The target is a DUF2922 domain-containing protein from Bacillaceae.

Target sequence: MDQTLELRFRTDMGQTVTIRVPEPKPELTAEVIGEAMDVLMATPVFSGNAGLIQTKLDARIVSRAIETIELENE

Starting antibody Fv, with heavy (HC) and light (LC) chains each numbered sequentially: VH: EVQLVQSGAEVKKPGSSVKVSCKASGGTSIVYAISWVRQAPGQGLEWMGAILSVLDLANYAQKFQGRVTITADESTSTAYMELSSLRSEDTAVYYCARADSVDVGPYYWGQGTLVTVSS VL: NFMLTQPHSVSESPGKTVTISCTRSSGSIGDYFVQWYQQRPGSAPTTVIYEDNKRPSGVPDRFSGSIDSSSNSASLTISGLKTEDEADYYCQSDDSEEGAGVFGGGTKLTVL

Here is the predicted structure of the unmutated complex.
């Protein structure tokens, strides 16, 4: 199952900026994730050209599941 | 205060790869940024890239994109930098540098690792 | 991308004051923190100024950093020069675009 950790921030213009971490390590705690988000806000080299990040919104795990529907063949 | 100890000097042939380690002691947080910086003989400092620990988010200077991989292992407090497709101009001292926490803070520097690329 | 320009060398007598400049070619010097590193021959760099003007523990207060927005530059000032201050000095600033982690070219300080 593919998982992505999405770290969401608000800019001073009211836009939502999302930094995506594929295949996050298991057992990341809310405290560790919060501290990592603080580093991202303070360290421009990791945040890219997303504008001025002002506040943390949330962090969430996004999982993708695929169910294959078999089609009748020849 | 964080102390950083790097792996020993290496001599490599063109076209090969090198992996340099950087082990930290004395740090208080598992969340930190590690930068890798190199210095060719008689030249200035050149930033190669950085990684944010725990998330394994790495960013690389465009010059090294595709040739450099930076990783971190929190369980051993060790970061790694691997440079592939080595050329003679990659001969340099390679440094790791780390701030202890979320602050931009004072960087603590490793002692450097000389990598010599010769045919 | 941007560049940080430093003079190649500066010299001054013991007990005097020297200032090493670091000029940013594009963008504002004030938008990202500036660090200063000291490197003696054969040694790893050490941090003497971080966050524009802060000194790490153990760095004497005769080292100071400043920002001048009008010239788009940062400065490292060393007063009461000592012979042990003879070293190479690098400024460094960050950029979230493709020039992240940019260093100045370095300045050789000679204490005569």

All structures and outcomes here are computational predictions of the interface, not measurements.

## Variant 1: HC 101 and 102, LC 100

Proline goes in place of HC Ser101, glycine in place of HC Val102 and valine in place of LC Ala100. The serine has no steady contact, the old valine rests on target Glu35 and Val39, and the alanine grazes target Val45.

Set against the starting design, the variant is predicted to bind better and becomes the template for further swaps. HC Pro101 takes over both contacts from position 102, perhaps because proline and glycine together reshape the loop.

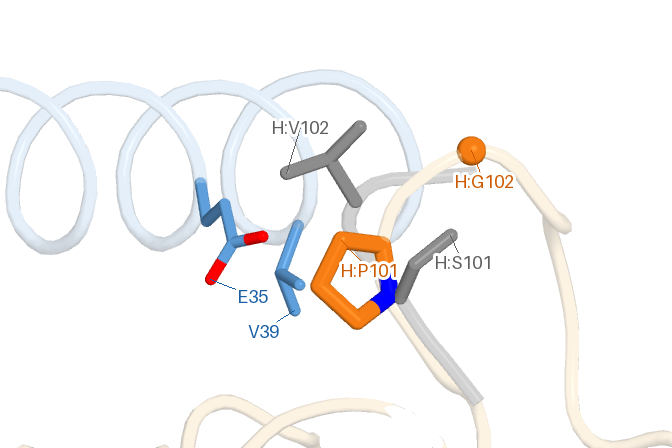
HC Val102 to glycine and Ser101 to proline, with the old binder overlaid on the new pose: old side chains gray, new ones orange, target Glu35 and Val39 blue. Throughout, dashed lines are the polar contacts of just the one model drawn; some don't hold up in repeat predictions, and the text doesn't count them.

## Variant 2: HC 50, LC 99 and 100

Phenylalanine goes in place of HC Ala50, which touches target Phe46. Lysine in place of LC Gly99 and tryptophan in place of LC Val100 alter two residues that brush target Val45.

As a result, much predicted affinity is lost. HC Phe50 meets target Thr43 and Val45 instead, and HC Ala33 and Leu52 also lose target Phe46. The added bulk probably crowds that ring's pocket.

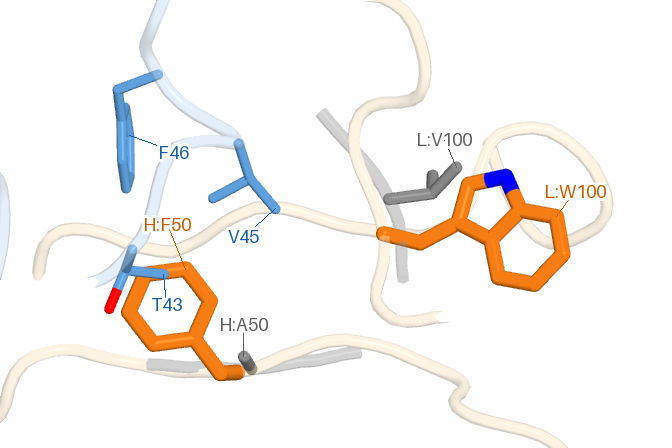
HC Ala50 to phenylalanine and LC Val100 to tryptophan, with target Thr43, Val45 and Phe46.

## Variant 3: HC 29 and 54, LC 99

The swaps are arginine in place of HC Ser29, tryptophan in place of HC Val54 and tyrosine in place of LC Gly99. The serine hydrogen-bonds to target Glu35, the valine touches target Val32, and the glycine skims target Val45.

Weaker binding is computed, despite a salt bridge to target Glu35 and wider contacts for both rings. LC Ser96 leaves target Pro44, but the contacts do not clearly explain the result.

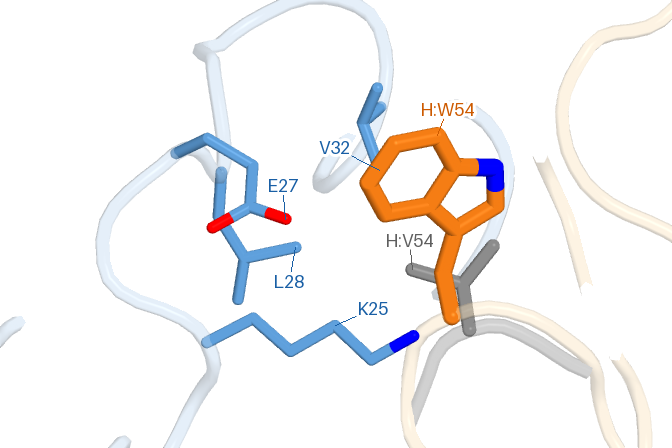
HC Val54 to tryptophan, with target Lys25, Glu27, Leu28 and Val32.

## Variant 4: HC 57, LC 31 and 94

Tyrosine goes in place of HC Leu57, phenylalanine in place of LC Asp31 and tyrosine in place of LC Asp94. On the target, the first old residue touches Val21, the second Leu52, and the third Pro44 and Val45.

The predicted change in binding is a decrease. HC Tyr57 reaches target Ile19, Leu40 and Phe46, while the LC rings keep the old partners. LC Ser96 again loses target Pro44, so the rings may disturb their neighbours.

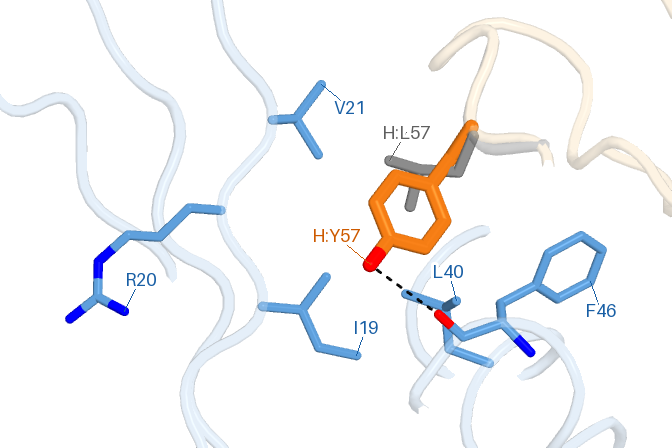
HC Leu57 to tyrosine, with target Ile19, Val21, Leu40 and Phe46.

## Variant 5: HC 99 and 104

Threonine goes in place of HC Ala99, which has no stable partner, and histidine in place of HC Val104, which lies against target Ala42.

If you make these swaps, predicted binding stays put, and the template is unchanged. The threonine only grazes target Thr43 and the histidine finds no lasting contact, so neither seems to add much.

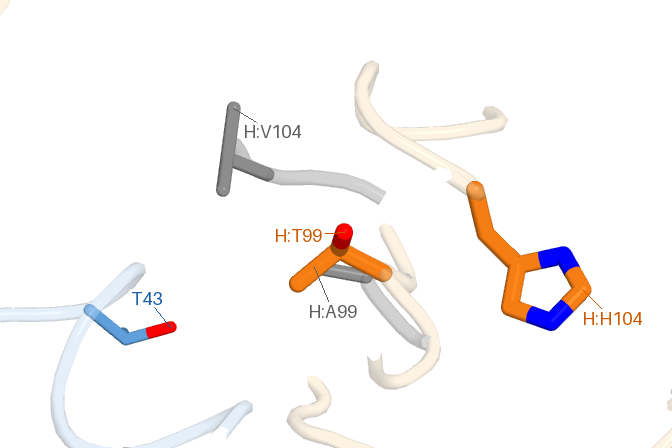
HC Val104 to histidine and Ala99 to threonine, overlaid on the new pose, with target Thr43.

## Variant 6: HC 99 and 104, LC 32

Threonine in place of HC Ala99 and histidine in place of HC Val104 return, joined by glutamine in place of LC Tyr32, whose ring touches target Pro44 and Leu52.

Modelled binding is better than the template's, and all three swaps carry forward. Glutamine keeps target Pro44 and hydrogen-bonds to the backbone of target Gly51. As the only difference from variant 5, it earns the credit in this setting, probably because its amide suits exposed loop backbone.

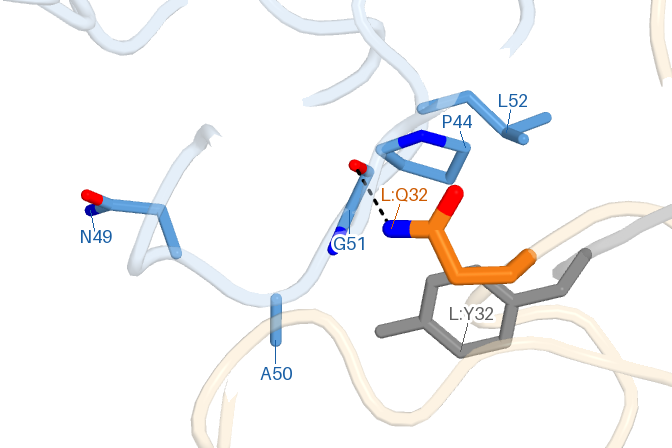
LC Tyr32 to glutamine, with target Pro44, Gly51 and Leu52.

## Variant 7: HC 29 and 32

Lysine goes in place of HC Ser29, the hydrogen-bond partner of target Glu35, and threonine in place of HC Tyr32, which brushes target Val39.

Set against the template, the variant's predicted binding is inferior. Neither new residue holds a steady contact. The flexible lysine may prefer water to pairing with the glutamate.

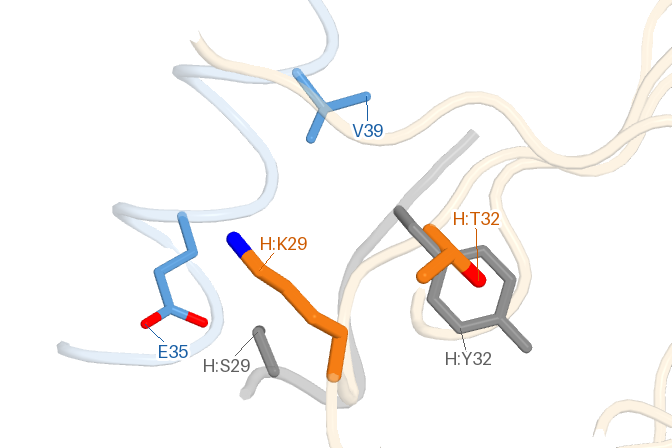
HC Ser29 to lysine and Tyr32 to threonine, with target Glu35 and Val39.

## Variant 8: HC 33 and 51, LC 97

Histidine goes in place of HC Ala33, tyrosine in place of HC Ile51 and tryptophan in place of LC Glu97. On the target, the alanine touches Thr43, the isoleucine grazes Phe46, and the glutamate meets Asn49 and Ala50.

These swaps cost a great deal of predicted affinity. The histidine hydrogen-bonds to target Thr43 and contacts target Phe46, but HC Leu57 and Asn59 lose that ring. Crowding is plausible, although no swap is isolated.

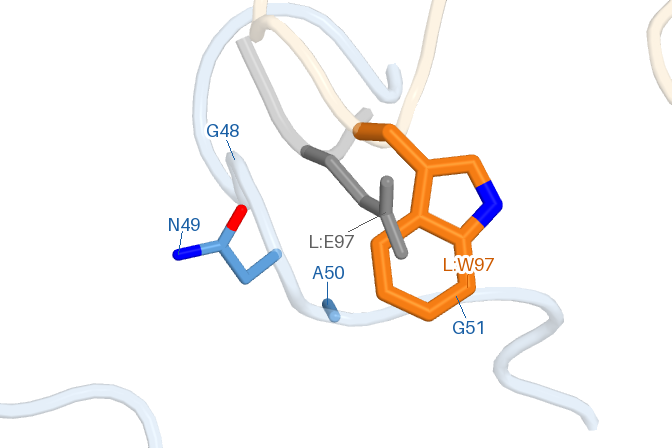
LC Glu97 to tryptophan, with target Gly48 through Gly51.

## Variant 9: HC 33 and 101, LC 100

The swaps are asparagine in place of HC Ala33, leucine in place of HC Pro101 and serine in place of LC Val100. On the target, the alanine meets Thr43, the proline covers Glu35 and Val39, and the valine skims Val45.

The computation gives weaker binding. The asparagine shifts to target Phe46, and the leucine makes no steady contact. Losing the proline's fit against the helix may contribute.

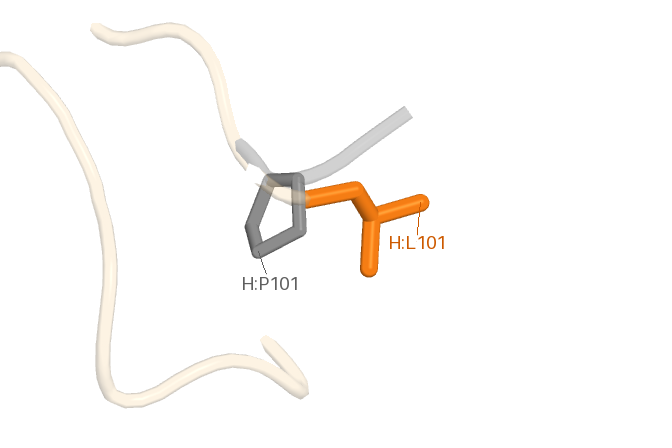
HC Pro101 to leucine, overlaid on the new pose, with no target residue near enough to draw.

## Variant 10: HC 54, LC 32

Threonine goes in place of HC Val54, which lightly touches target Lys25, Leu28 and Val32. Tyrosine returns in place of LC Gln32, which contacts target Pro44 and bonds to the Gly51 backbone.

The predicted change is a large decrease in binding. The threonine rests on target Val32, while the tyrosine trades the backbone bond for contact with target Leu52. Read alongside variant 6, this points to the lost glutamine.

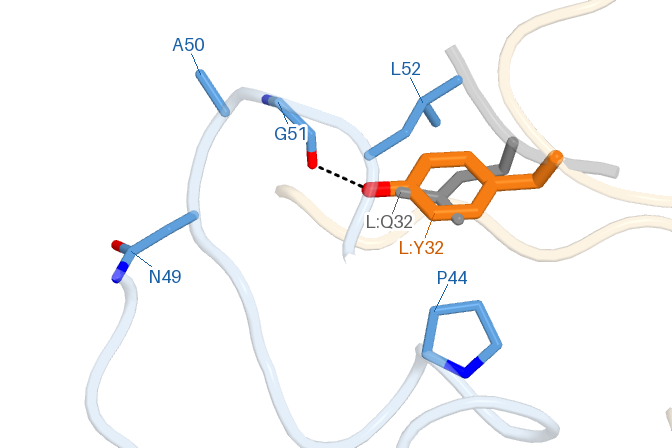
LC Gln32 to tyrosine, with target Pro44, Gly51 and Leu52.

## Variant 11: HC 52 and 103

Isoleucine goes in place of HC Leu52, which sits against target Val39, Leu40 and Phe46, and lysine in place of HC Asp103, which grazes target Ala42.

With these swaps, predicted binding goes up, and both join the template. Their own contacts are unchanged, but HC Ala50 regains target Phe46 and the HC Ser53 backbone bonds to target Lys25. The loop may settle differently, or lysine may suit this acidic target better than aspartate does.

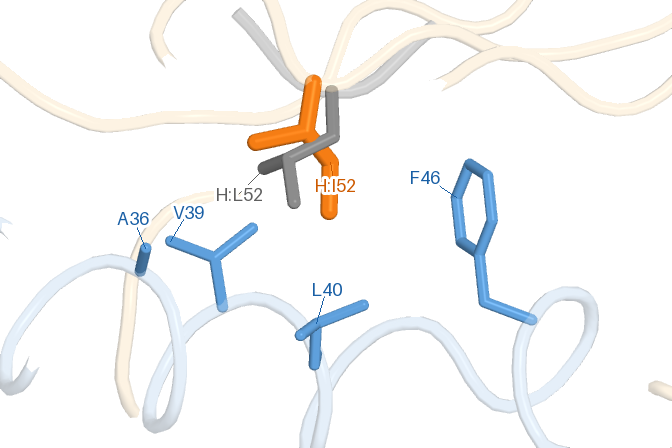
HC Leu52 to isoleucine, with target Ala36, Val39, Leu40 and Phe46.

## Variant 12: HC 52, LC 33

Leucine returns in place of HC Ile52 on the same hydrophobic patch, with tyrosine in place of LC Phe33, which touches target Leu52.

Expected binding is on par with the template, which stays. Both positions keep their partners. The patch seems to accept either isomer, hinting, without proof, that the lysine matters in variant 11.

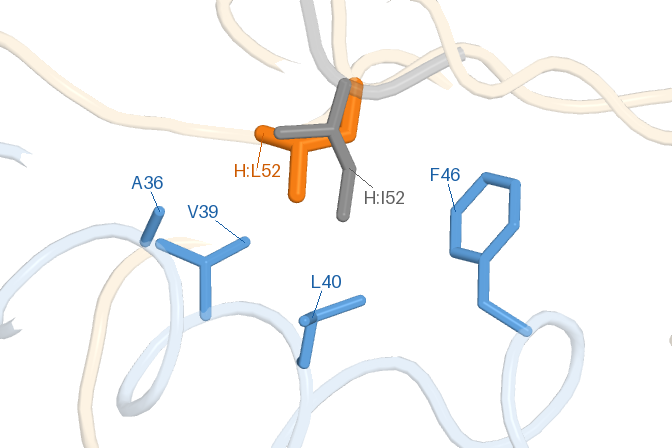
HC Ile52 to leucine, with target Ala36, Val39, Leu40 and Phe46.

## Variant 13: HC 31 and 99, LC 31

Isoleucine goes in place of HC Val31, serine in place of HC Thr99 and glutamine in place of LC Asp31. On the target, the valine covers Glu35, Ala36 and Val39, the threonine touches Ala42, and the aspartate brushes Ala50 and Leu52.

Predicted binding is indistinguishable from the template's, and nothing carries forward. Isoleucine adds target Val32 while serine loosens from target Ala42, so small effects may cancel.

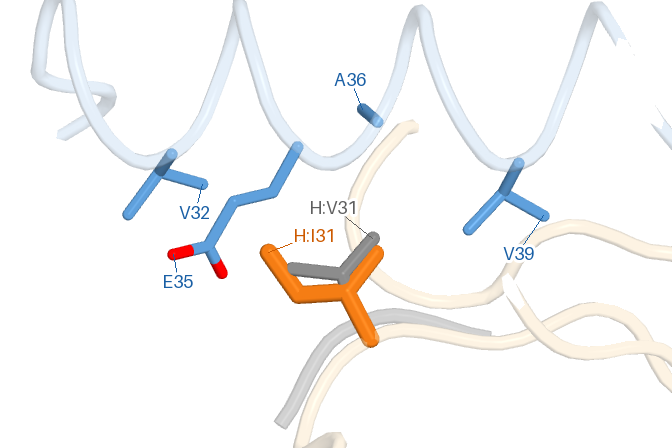
HC Val31 to isoleucine, with target Val32, Glu35, Ala36 and Val39.

## Variant 14: HC 54, LC 53 and 97

Threonine goes in place of HC Val54, now resting on target Val32. Serine goes in place of both LC Asn53, which lacks a steady contact, and LC Glu97, which touches target Ala50.

Predicted affinity is neither gained nor lost, so the template stands. The threonine only skims the target, and LC Ser97 keeps the glutamate's contact. Tolerance of threonine here further implicates the tyrosine in variant 10.

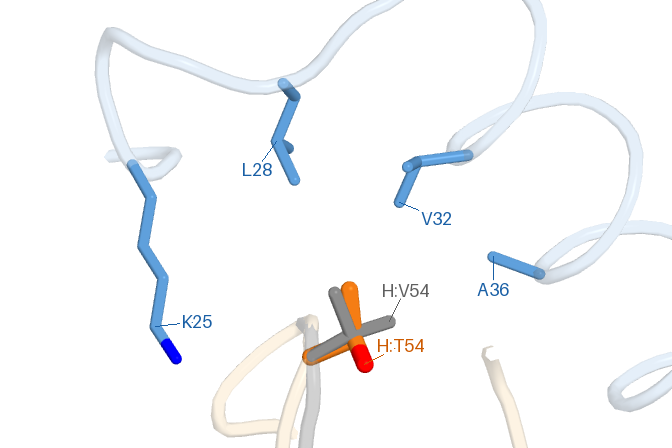
HC Val54 to threonine, with target Lys25, Leu28, Val32 and Ala36.

## Variant 15: HC 52, LC 96

Methionine goes in place of HC Ile52, on target Val39, Leu40 and Phe46, and isoleucine in place of LC Ser96. That serine touches target Pro44 and hydrogen-bonds to the target backbone from Gly48 to Ala50.

Computed binding is weaker. Methionine keeps the hydrophobic contacts, but LC Ile96 lies against the loop without the serine's hydrogen bonds. Their loss is the likelier cause.

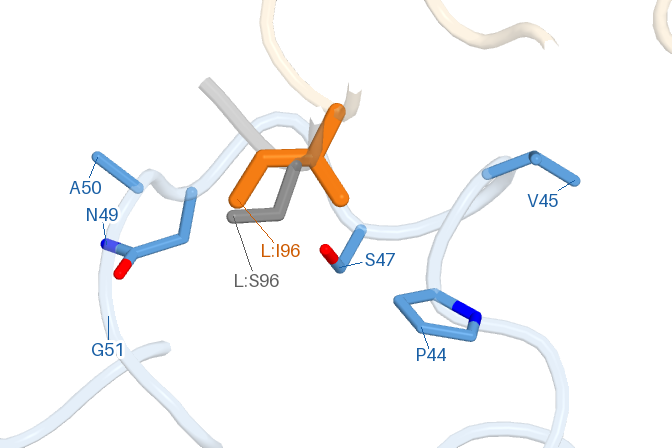
LC Ser96 to isoleucine, with target Pro44, Asn49 and Ala50.

## Variant 16: HC 31, LC 32 and 99

Leucine goes in place of both HC Val31 and LC Gln32, and arginine in place of LC Gly99. On the target, the valine covers Glu35, Ala36 and Val39, the glutamine bonds to the Ala50 and Gly51 backbone, and the glycine grazes Val45.

The predicted change in binding is a decrease. The arginine reaches target Val45, Phe46 and Gly48, but HC Leu31 loses target Ala36 and Val39. LC Leu32 cannot make the amide's hydrogen bonds, a likely cost given the tyrosine results.

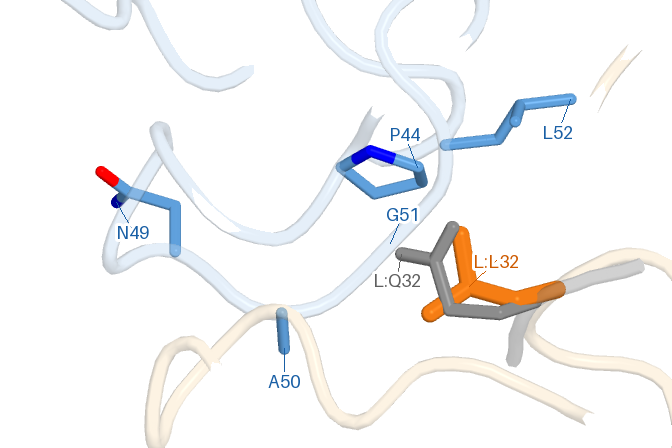
LC Gln32 to leucine, with target Pro44, Ala50, Gly51 and Leu52.

## What the predictions favor

The best design is variant 11, predicted to bind far better than the start. It carries HC Ile52, Thr99, Pro101, Gly102, Lys103 and His104, with LC Gln32 and Val100.

Final sequence: VH: EVQLVQSGAEVKKPGSSVKVSCKASGGTSIVYAISWVRQAPGQGLEWMGAIISVLDLANYAQKFQGRVTITADESTSTAYMELSSLRSEDTAVYYCARTDPGKHGPYYWGQGTLVTVSS VL: NFMLTQPHSVSESPGKTVTISCTRSSGSIGDQFVQWYQQRPGSAPTTVIYEDNKRPSGVPDRFSGSIDSSSNSASLTISGLKTEDEADYYCQSDDSEEGVGVFGGGTKLTVL

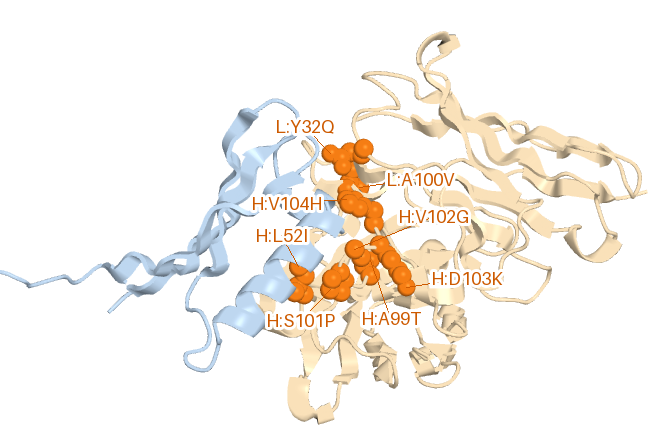
The final complex, with the target pale blue, the binder pale orange and changed side chains as orange spheres.

Along the target's Gly48 to Gly51 loop, the predictions favor polar side chains that hydrogen-bond to backbone. Glutamine at LC 32 has the strongest support, followed by serine at LC 96.

Against target Val39, Leu40 and Phe46, they favor compact hydrophobic residues: valine or isoleucine at HC 31, isoleucine or leucine at HC 52, and proline at HC 101. Alanines at HC 33 and 50 appear to leave room for target Phe46.

The predictions disfavor variants that enlarge those alanines, put hydrophobic residues at LC 32 or 96, or add long side chains at HC 29 or LC 99, although most of that evidence comes from combined swaps.